Student: The target is a helix-turn-helix domain-containing protein, or possibly one domain of it, and the binder is a nanobody, numbered sequentially along its chain.

Target: MYKPPSKNLLRAARVALGFDQQKLADLSGLSVRTVYRVEKGDALLESVLEIQKALEREGIEFVDETDSKGSGIRLPKEADATHKK

Starting nanobody: QVQLQESGGGLVQPGGSLRLSCAASGSISNIYLMGWYRQTPGNQRELVATIFSDGSKKYADSLKGRFTISRENAENTVYLQMNSLKPEDTAIYYCKYLVRRGRLTFDDYWGQGTQVTVSS

In silico complex, binder last:
């Protein structure tokens, strides 16, 4: 059974990368309204998958649950704050 | 400083076609995507189409089938072919380049806009 990342994991990943919803929309080739709907749990699976792919392209790894831990995210390695420009 | 300039807008009858182009005034490296947006008075800019550096394309759902985005490899020029134009396509059309500057940092470049008017 396929299970995309939850809306909360997708939002956490975006925030952890320092992106606002508009930037994630830009990187995904989606409207900002679509990003909003994905994060509210209100969007089609196709949109959820596009957001997931965009976050993965920027270095997020979505990890499945284990026997002892729920699902989660791993962040890309960061160099320093100058990359926020 | 690089600037983007759209061209190809104008007045056209319903059912007609226009081809918009967008060119940069200088060299831009590390372009991750180029796109087209449009705006009507009193509304926010809406996404029309995007082309990624790998050549993949995405379109707003409501516009699929009538508009085609493409790029010219040598000049980093982006085009929007608009067919079967309808009065509701009347808007100012803007191009946008998204340029990667670091791992997680990007610059947005916007054009000045070109008017497309579809009326009989």
């Amino acid at each position: 059974m396929y299970k995309p990342p939850s809306k909360n994991l997708l939002r956490a990943a975006r925030v952890a990368l320092g992106f606002d919803q508009q930037k994630l929309a830009d990187l995904s080739g989606l409207s900002v309204r679509t990003v909003y709907r994905v994060e509210k749990g209100d969007a089609l699976l196709e949109s959820v998958l596009e957001i997931q792919k965009a976050l993965e392209r920027e270095g997020i790894e979505f990890v499945d649950e284990t026997d002892s831990k729920g699902s989660g995210i791993r962040l890309p390695k960061e160099a320093d704050a100058t990359h926020k420009k | 400083q690089v600037q983007l300039q759209e061209s190809g807008g104008g007045l056209v009858q319903p059912g007609g076609s226009l081809r918009l182009s967008c060119a940069a005034s200088g060299s831009i490296s590390n372009i991750y995507l180029m796109g087209w947006y449009r705006q009507t008075p009193g509304n926010q800019r809406e996404l029309v189409a995007t082309i990624f550096s790998d050549g993949s394309k995405k379109y707003a759902d409501s516009l699929k089938g009538r508009f085609t985005i493409s790029r010219e490899n040598a000049e980093n020029t982006v085009y929007l072919q608009m067919n079967s134009l309808k009065p509701e396509d009347t808007a100012i059309y803007y191009c946008k380049y998204l340029v990667r500057r670091g791992r997680l940092t990007f610059d947005d470049y916007w054009g000045q806009g070109t008017q497309v008017t579809v009326s009989s």

Where does the nanobody sit?

Tutor: It covers the target's Leu17, Phe19 and the helical stretch from Lys23 to Ser28, along with the following loop and the acidic Glu50 and Glu58. Its CDR3 supplies most contacts, helped by CDR2 and the framework. All structures and effects on binding here are computed estimates, presumably reasonable but not measured.

Student: What does the replacement K96N in the nanobody's CDR3 do?

Tutor: It scores below the starting design. Lys96 forms a salt bridge with the target's Asp26, and with asparagine there is no reliable pose. A shorter, neutral side chain presumably cannot stand in for that charge pair.

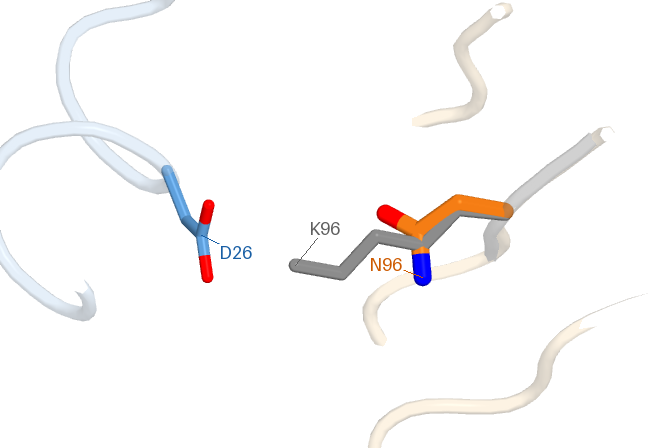
K96N overlaid on the earlier pose near Asp26, with the old side chain gray, the new one orange and target residues blue. The close-ups each come from a single predicted structure, whose polar contacts are dashed; only those that persist from model to model count as bonds in the text.

Student: And L33R, in CDR1?

Tutor: This also scores below the start. Leu33 only grazes the target's Asp26. Arginine might seem a natural partner for that acid, but the placement becomes uncertain, and so faint a contact does not explain why.

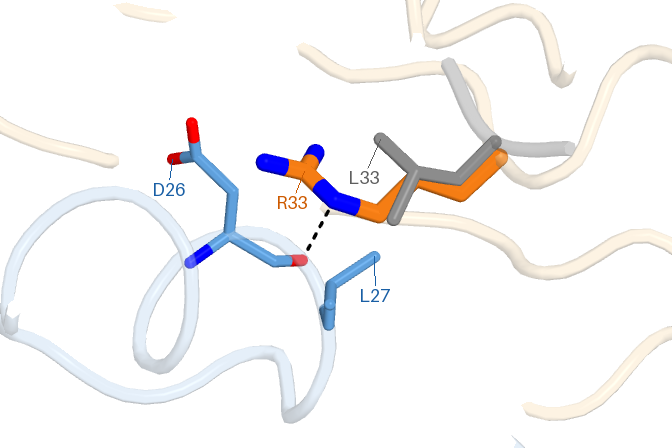
L33R near the target's Asp26 and Leu27.

Student: How does L98V in CDR3 fare?

Tutor: It scores above the start and becomes the best design so far. Leu98 brushes the target's Lys23, Asp26 and Leu27, while valine brushes only Lys23. Elsewhere, the binder's Lys58 gains packing against the target's Ser28, and its Arg103 pairs with the target's Glu78. The benefit may come from that resettling.

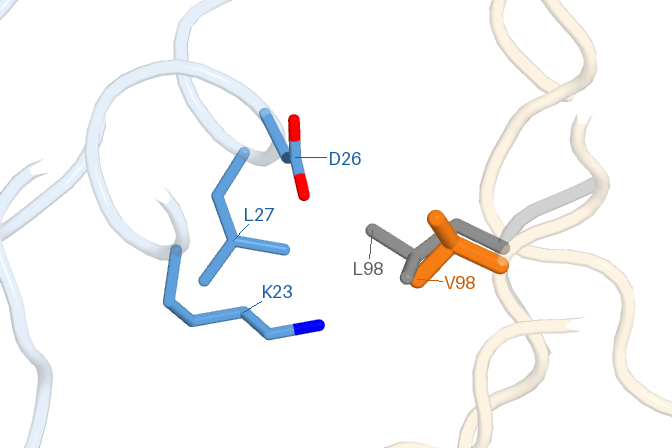
L98V beside the target's Lys23, Asp26 and Leu27.

Student: Keeping Val98, what about L104I in CDR3?

Tutor: The design scores below the best so far. Leu104 rests against the target's Leu17, Glu78 and Ala79, whereas isoleucine yields no dependable pose. It is similarly hydrophobic but branches nearer the backbone, which may fit poorly in this version of the loop.

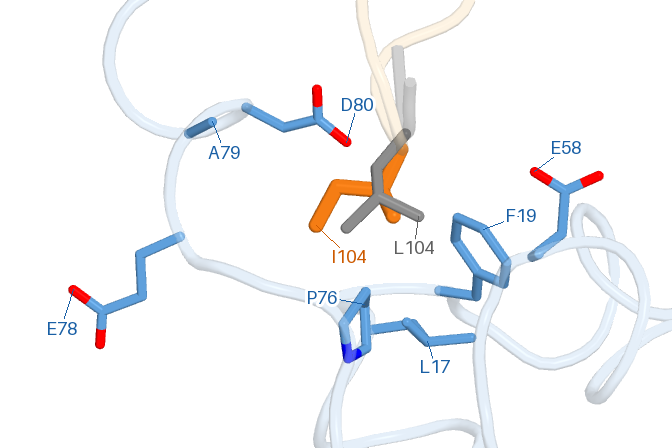
L104I among the target's Leu17, Phe19, Glu78 and Ala79.

Student: What happens with F106R, also in CDR3?

Tutor: That scores below the Val98 design. Phe106 lies against the target's Phe19, Lys23 and Leu27, and arginine leaves the complex poorly defined. It probably brings unwelcome charge to a largely nonpolar patch with a lysine alongside.

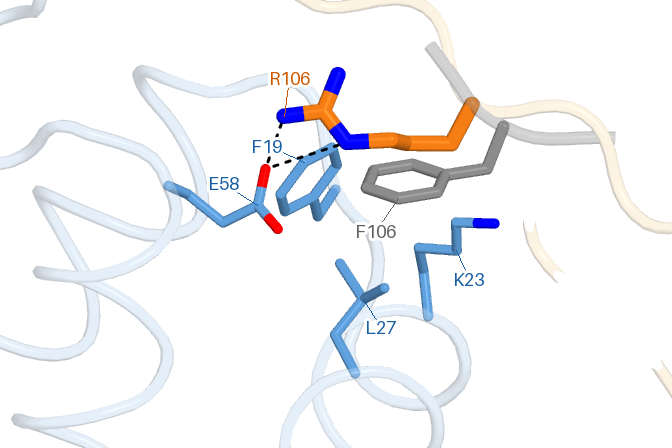
F106R with the target's Phe19, Lys23, Leu27 and Glu58.

Student: And F106Y?

Tutor: Tyrosine scores below phenylalanine too. The ring remains, yet the packing on those three target residues gives way to an uncertain pose. Taken with arginine, this suggests the patch dislikes a polar tip or extra length.

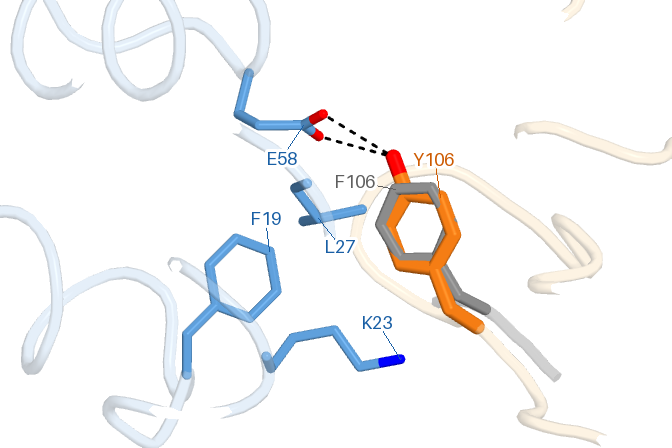
F106Y with the target's Phe19, Lys23, Leu27 and Glu58.

Student: Suppose the replacements are S56Y/T105S/F106Y?

Tutor: Together they score far below the best design so far, with no trustworthy pose. Neither Ser56 in CDR2 nor Thr105 in CDR3 holds a steady target contact beforehand. Tyr106 is unfavorable alone and probably contributes, but the larger drop cannot be assigned to one replacement.

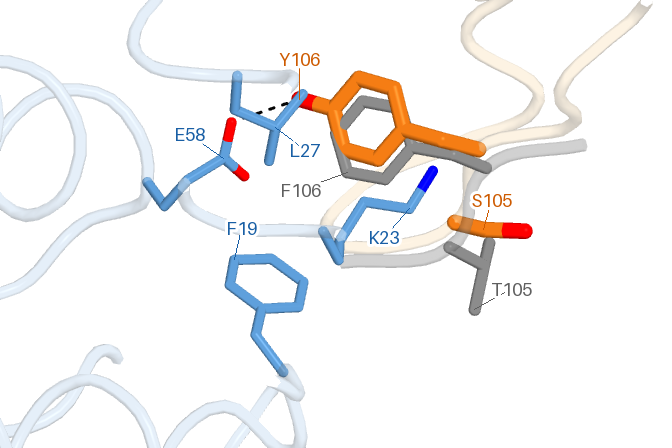
F106Y and T105S near the target's Phe19, Lys23 and Leu27.

Student: What comes of S56R/V98L/L104I?

Tutor: This scores above the Val98 design, and all three are carried forward. Where Ser56 has no steady partner, Arg56 packs against the target's Arg57 despite their like charges, as arginines can when they stack. The restored Leu98 again brushes the target's Lys23, Asp26 and Leu27. Ile104 settles on the target's Phe19 instead of Leu17, Glu78 and Ala79, and the binder's Lys58 leaves Ser28.

Student: How does that square with the single replacements?

Tutor: Earlier, both Leu98 and Ile104 score below their alternatives, so their effects seem to depend on context, or Arg56 outweighs them. Nothing here isolates the cause.

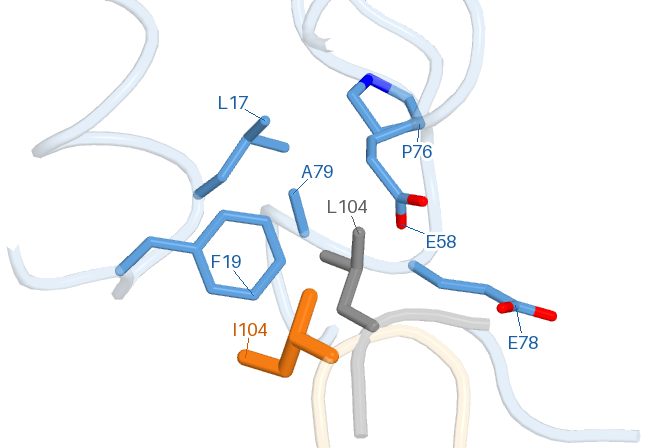
L104I with the target's Leu17, Phe19, Glu78 and Ala79.

Student: On that background, what does K58T in CDR2 do?

Tutor: It scores far below the best design so far. The binder's Lys58 packs on the target's Gly29 and forms a salt bridge with Glu50. Threonine keeps the packing and adds a hydrogen bond to Gly29's backbone, but the bridge disappears, as does the packing of the binder's Arg56 on Arg57. The new bond apparently cannot make up for those losses.

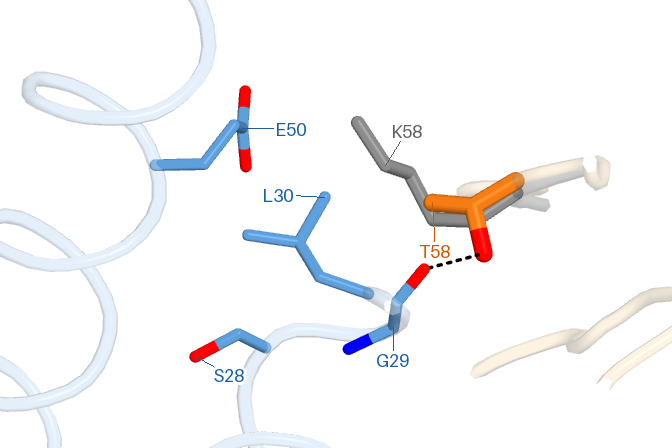
K58T by the target's Ser28, Gly29, Leu30 and Glu50.

Student: How about L33N/F52Y/F106Y?

Tutor: The combination scores far below the best so far. Beforehand, Leu33 grazes the target's Asp26, Phe52 in CDR2 covers Leu27, Ser28 and Gly29, and Phe106 covers the Phe19 patch. Afterwards no pose is convincing. Making three nonpolar side chains more polar may disrupt packing, though their shares are unknown.

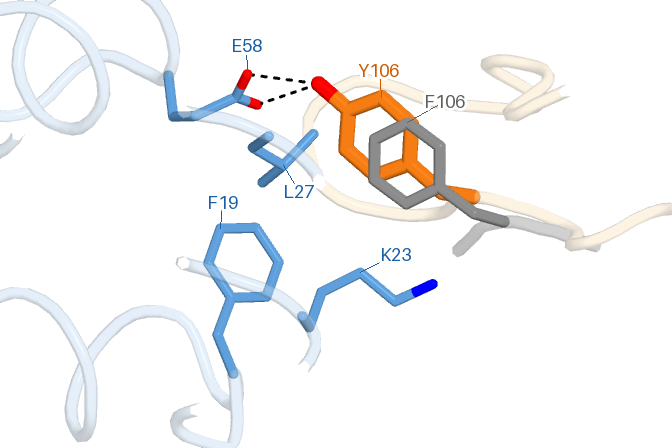
F106Y near the target's Phe19, Lys23, Leu27 and Glu58.

Student: What is the result of Y32L in CDR1?

Tutor: Leucine scores far below tyrosine. Tyr32 leans on the target's Leu27, and the replacement leaves the nanobody without a clear placement. Being hydrophobic does not seem to be enough here.

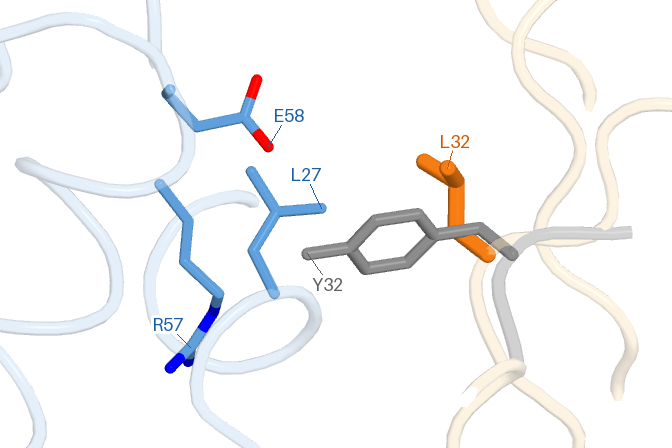
Y32L overlaid on the earlier pose, near the target's Leu27, Arg57 and Glu58.

Student: And L33K/R56G/R103P?

Tutor: That design scores far below the best so far and has no reliable pose. It puts a charge where Leu33 grazes the target's Asp26, and removes the arginines that rest on the target's Arg57 and Glu78. Glycine may also loosen CDR2 and proline constrain CDR3, but these effects cannot be separated.

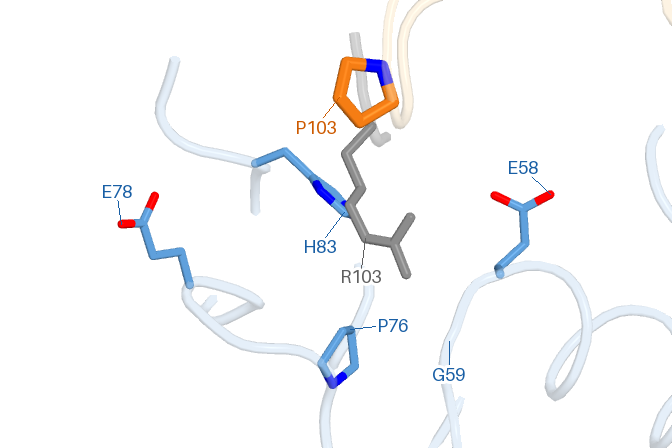
R103P near the target's Glu58, Pro76 and Glu78.

Student: Where does S53N/R56D/I104L land?

Tutor: It scores far below the best design so far. Position 53 in CDR2 has no steady contact either way. Asp56 trades arginine's packing for salt bridges with the target's Lys53 and Arg57, and Leu104 adds the target's Leu17 to Phe19. The contacts look attractive and do not explain the drop.

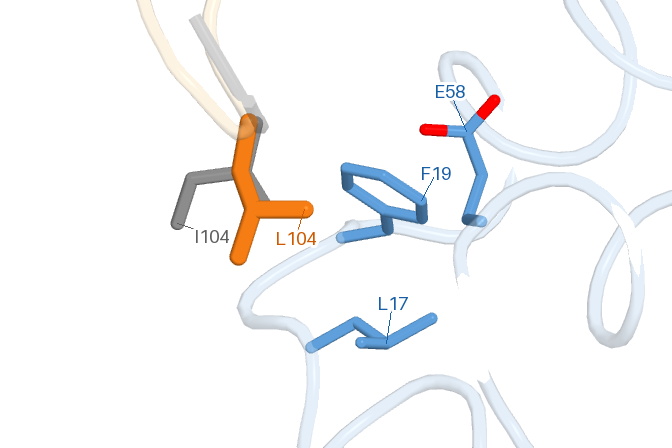
I104L with the target's Leu17, Phe19 and Glu58.

Student: What about Y32W?

Tutor: It scores about level with the best so far, so Tyr32 stays. Tryptophan lies against the target's Leu27 just as tyrosine does, and its larger ring seems to add nothing.

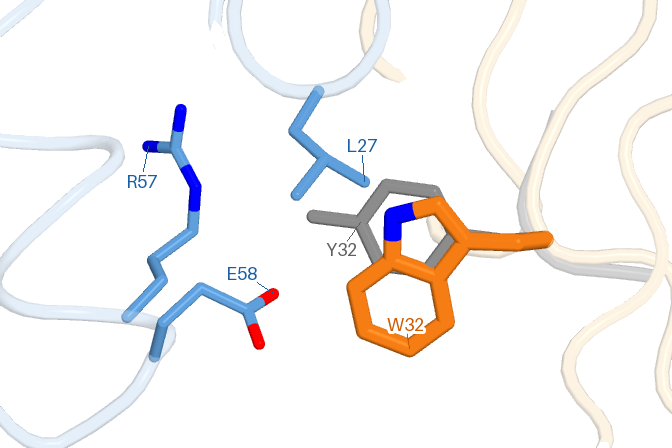
Y32W beside the target's Leu27, Arg57 and Glu58.

Student: And Y32E?

Tutor: Glutamate scores above tyrosine, giving a new best design so far. It keeps the packing on the target's Leu27, presumably through its carbon stem, while its charge comes close to the target's Glu58. That should be repulsive, so the contacts leave the gain unexplained.

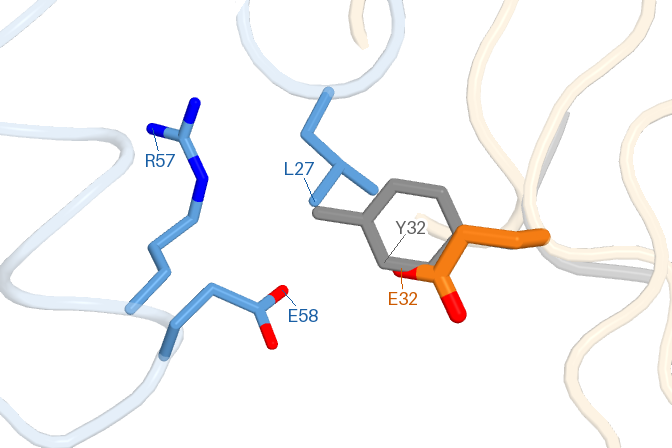
Y32E beside the target's Leu27, Arg57 and Glu58.

Student: With Glu32 in place, how does F52Y do?

Tutor: It scores below the best design so far. Phe52 packs across the target's Leu27, Ser28 and Gly29. Tyrosine keeps only the Leu27 packing and hydrogen-bonds to the backbone of Asp26 and Gly29. Broad coverage may be worth more than these bonds, whose polar groups must first shed water.

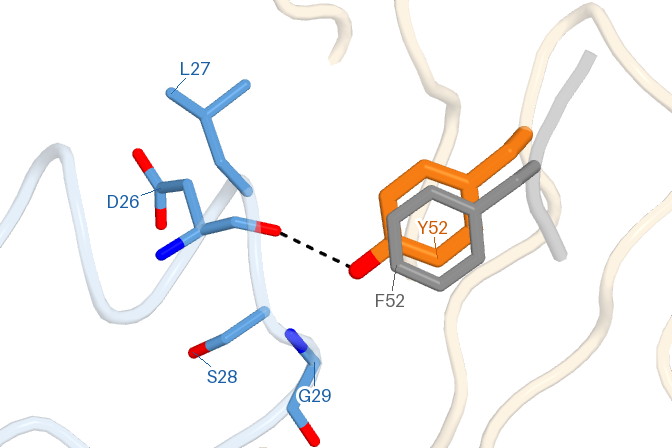
F52Y against the target's Asp26, Leu27, Ser28 and Gly29.

Student: What does L33P bring?

Tutor: A design that scores below the best so far. Leu33 lightly touches the target's Asp26 and Leu27, and proline only Asp26. The binder's Thr50 gains packing on Gly29, its Leu98 presses on Lys23 and Leu27, and its Glu32 no longer sits near the target's Glu58. These changes sound helpful, so the cost may lie in the shape of CDR1, which Leu33 perhaps supports.

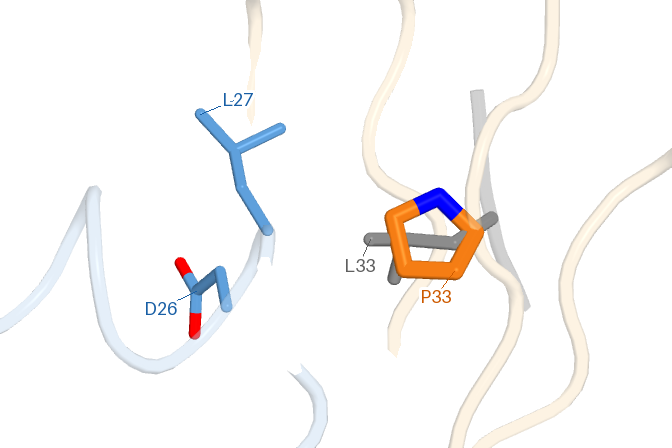
L33P near the target's Asp26 and Leu27.

Student: And E32M?

Tutor: Methionine scores far below glutamate. It removes the like charge near the target's Glu58, but the pose that places residue 32 on Leu27 is no longer dependable. Tyrosine, tryptophan and glutamate all carry a hydrogen-bonding group, unlike leucine and methionine, so this position may need some polarity alongside its packing.

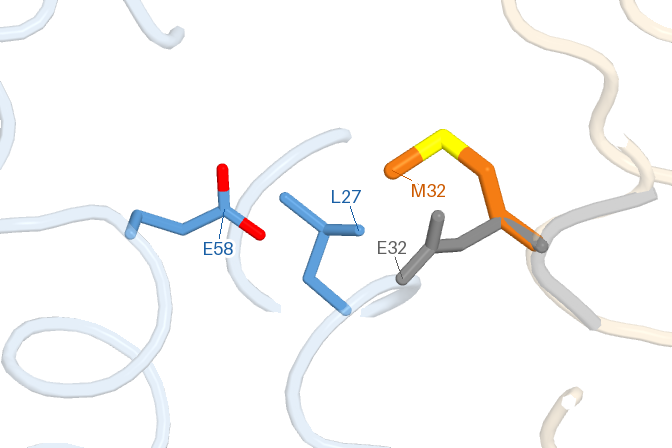
E32M overlaid on the earlier pose, near the target's Leu27 and Glu58.

Student: Which design is best overall?

Tutor: The one carrying Y32E/S56R/L104I, with position 98 back at leucine. It scores far above the start, and its predicted interface is moderately confident.

Final nanobody: QVQLQESGGGLVQPGGSLRLSCAASGSISNIELMGWYRQTPGNQRELVATIFSDGRKKYADSLKGRFTISRENAENTVYLQMNSLKPEDTAIYYCKYLVRRGRITFDDYWGQGTQVTVSS

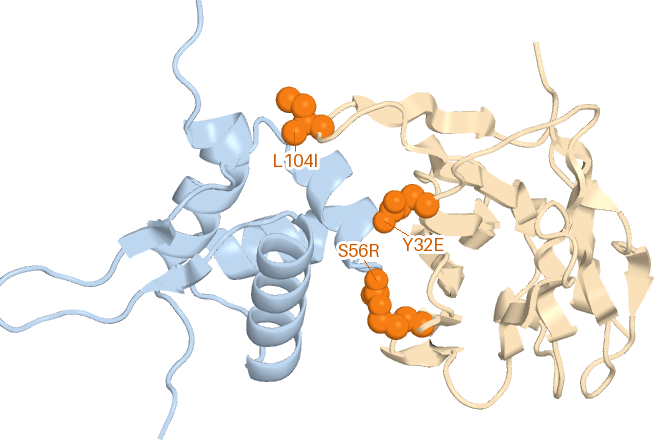
The final complex, with the target pale blue, the binder pale orange and side chains that differ from the start as orange spheres.

Student: So what does this target want from a binder?

Tutor: The predictions favor nonpolar packing ringed by charge pairs. Phe52 and Phe106 cover the target's Leu27 and its surroundings, while Ile104 joins Phe106 on the target's Phe19. The binder's Lys96 and Lys58 reach the target's Asp26 and Glu50, and both appear to need their length and positive charge. Other modelled contacts, never varied here, link the binder's Tyr37 to Asp26, Leu47 to Leu30, Arg100 to Glu58 and Asp108 to Lys23.

Glutamate is preferred at binder position 32, with tyrosine or tryptophan tolerated, and leucine at 33. Arg56, Leu98 and Ile104 are supported only as a set. The predictions argue against tyrosine at 52 or 106, arginine at 106, leucine or methionine at 32, arginine or proline at 33, and short neutral replacements for the two lysines. An added hydrogen bond or salt bridge does not by itself mean better predicted binding.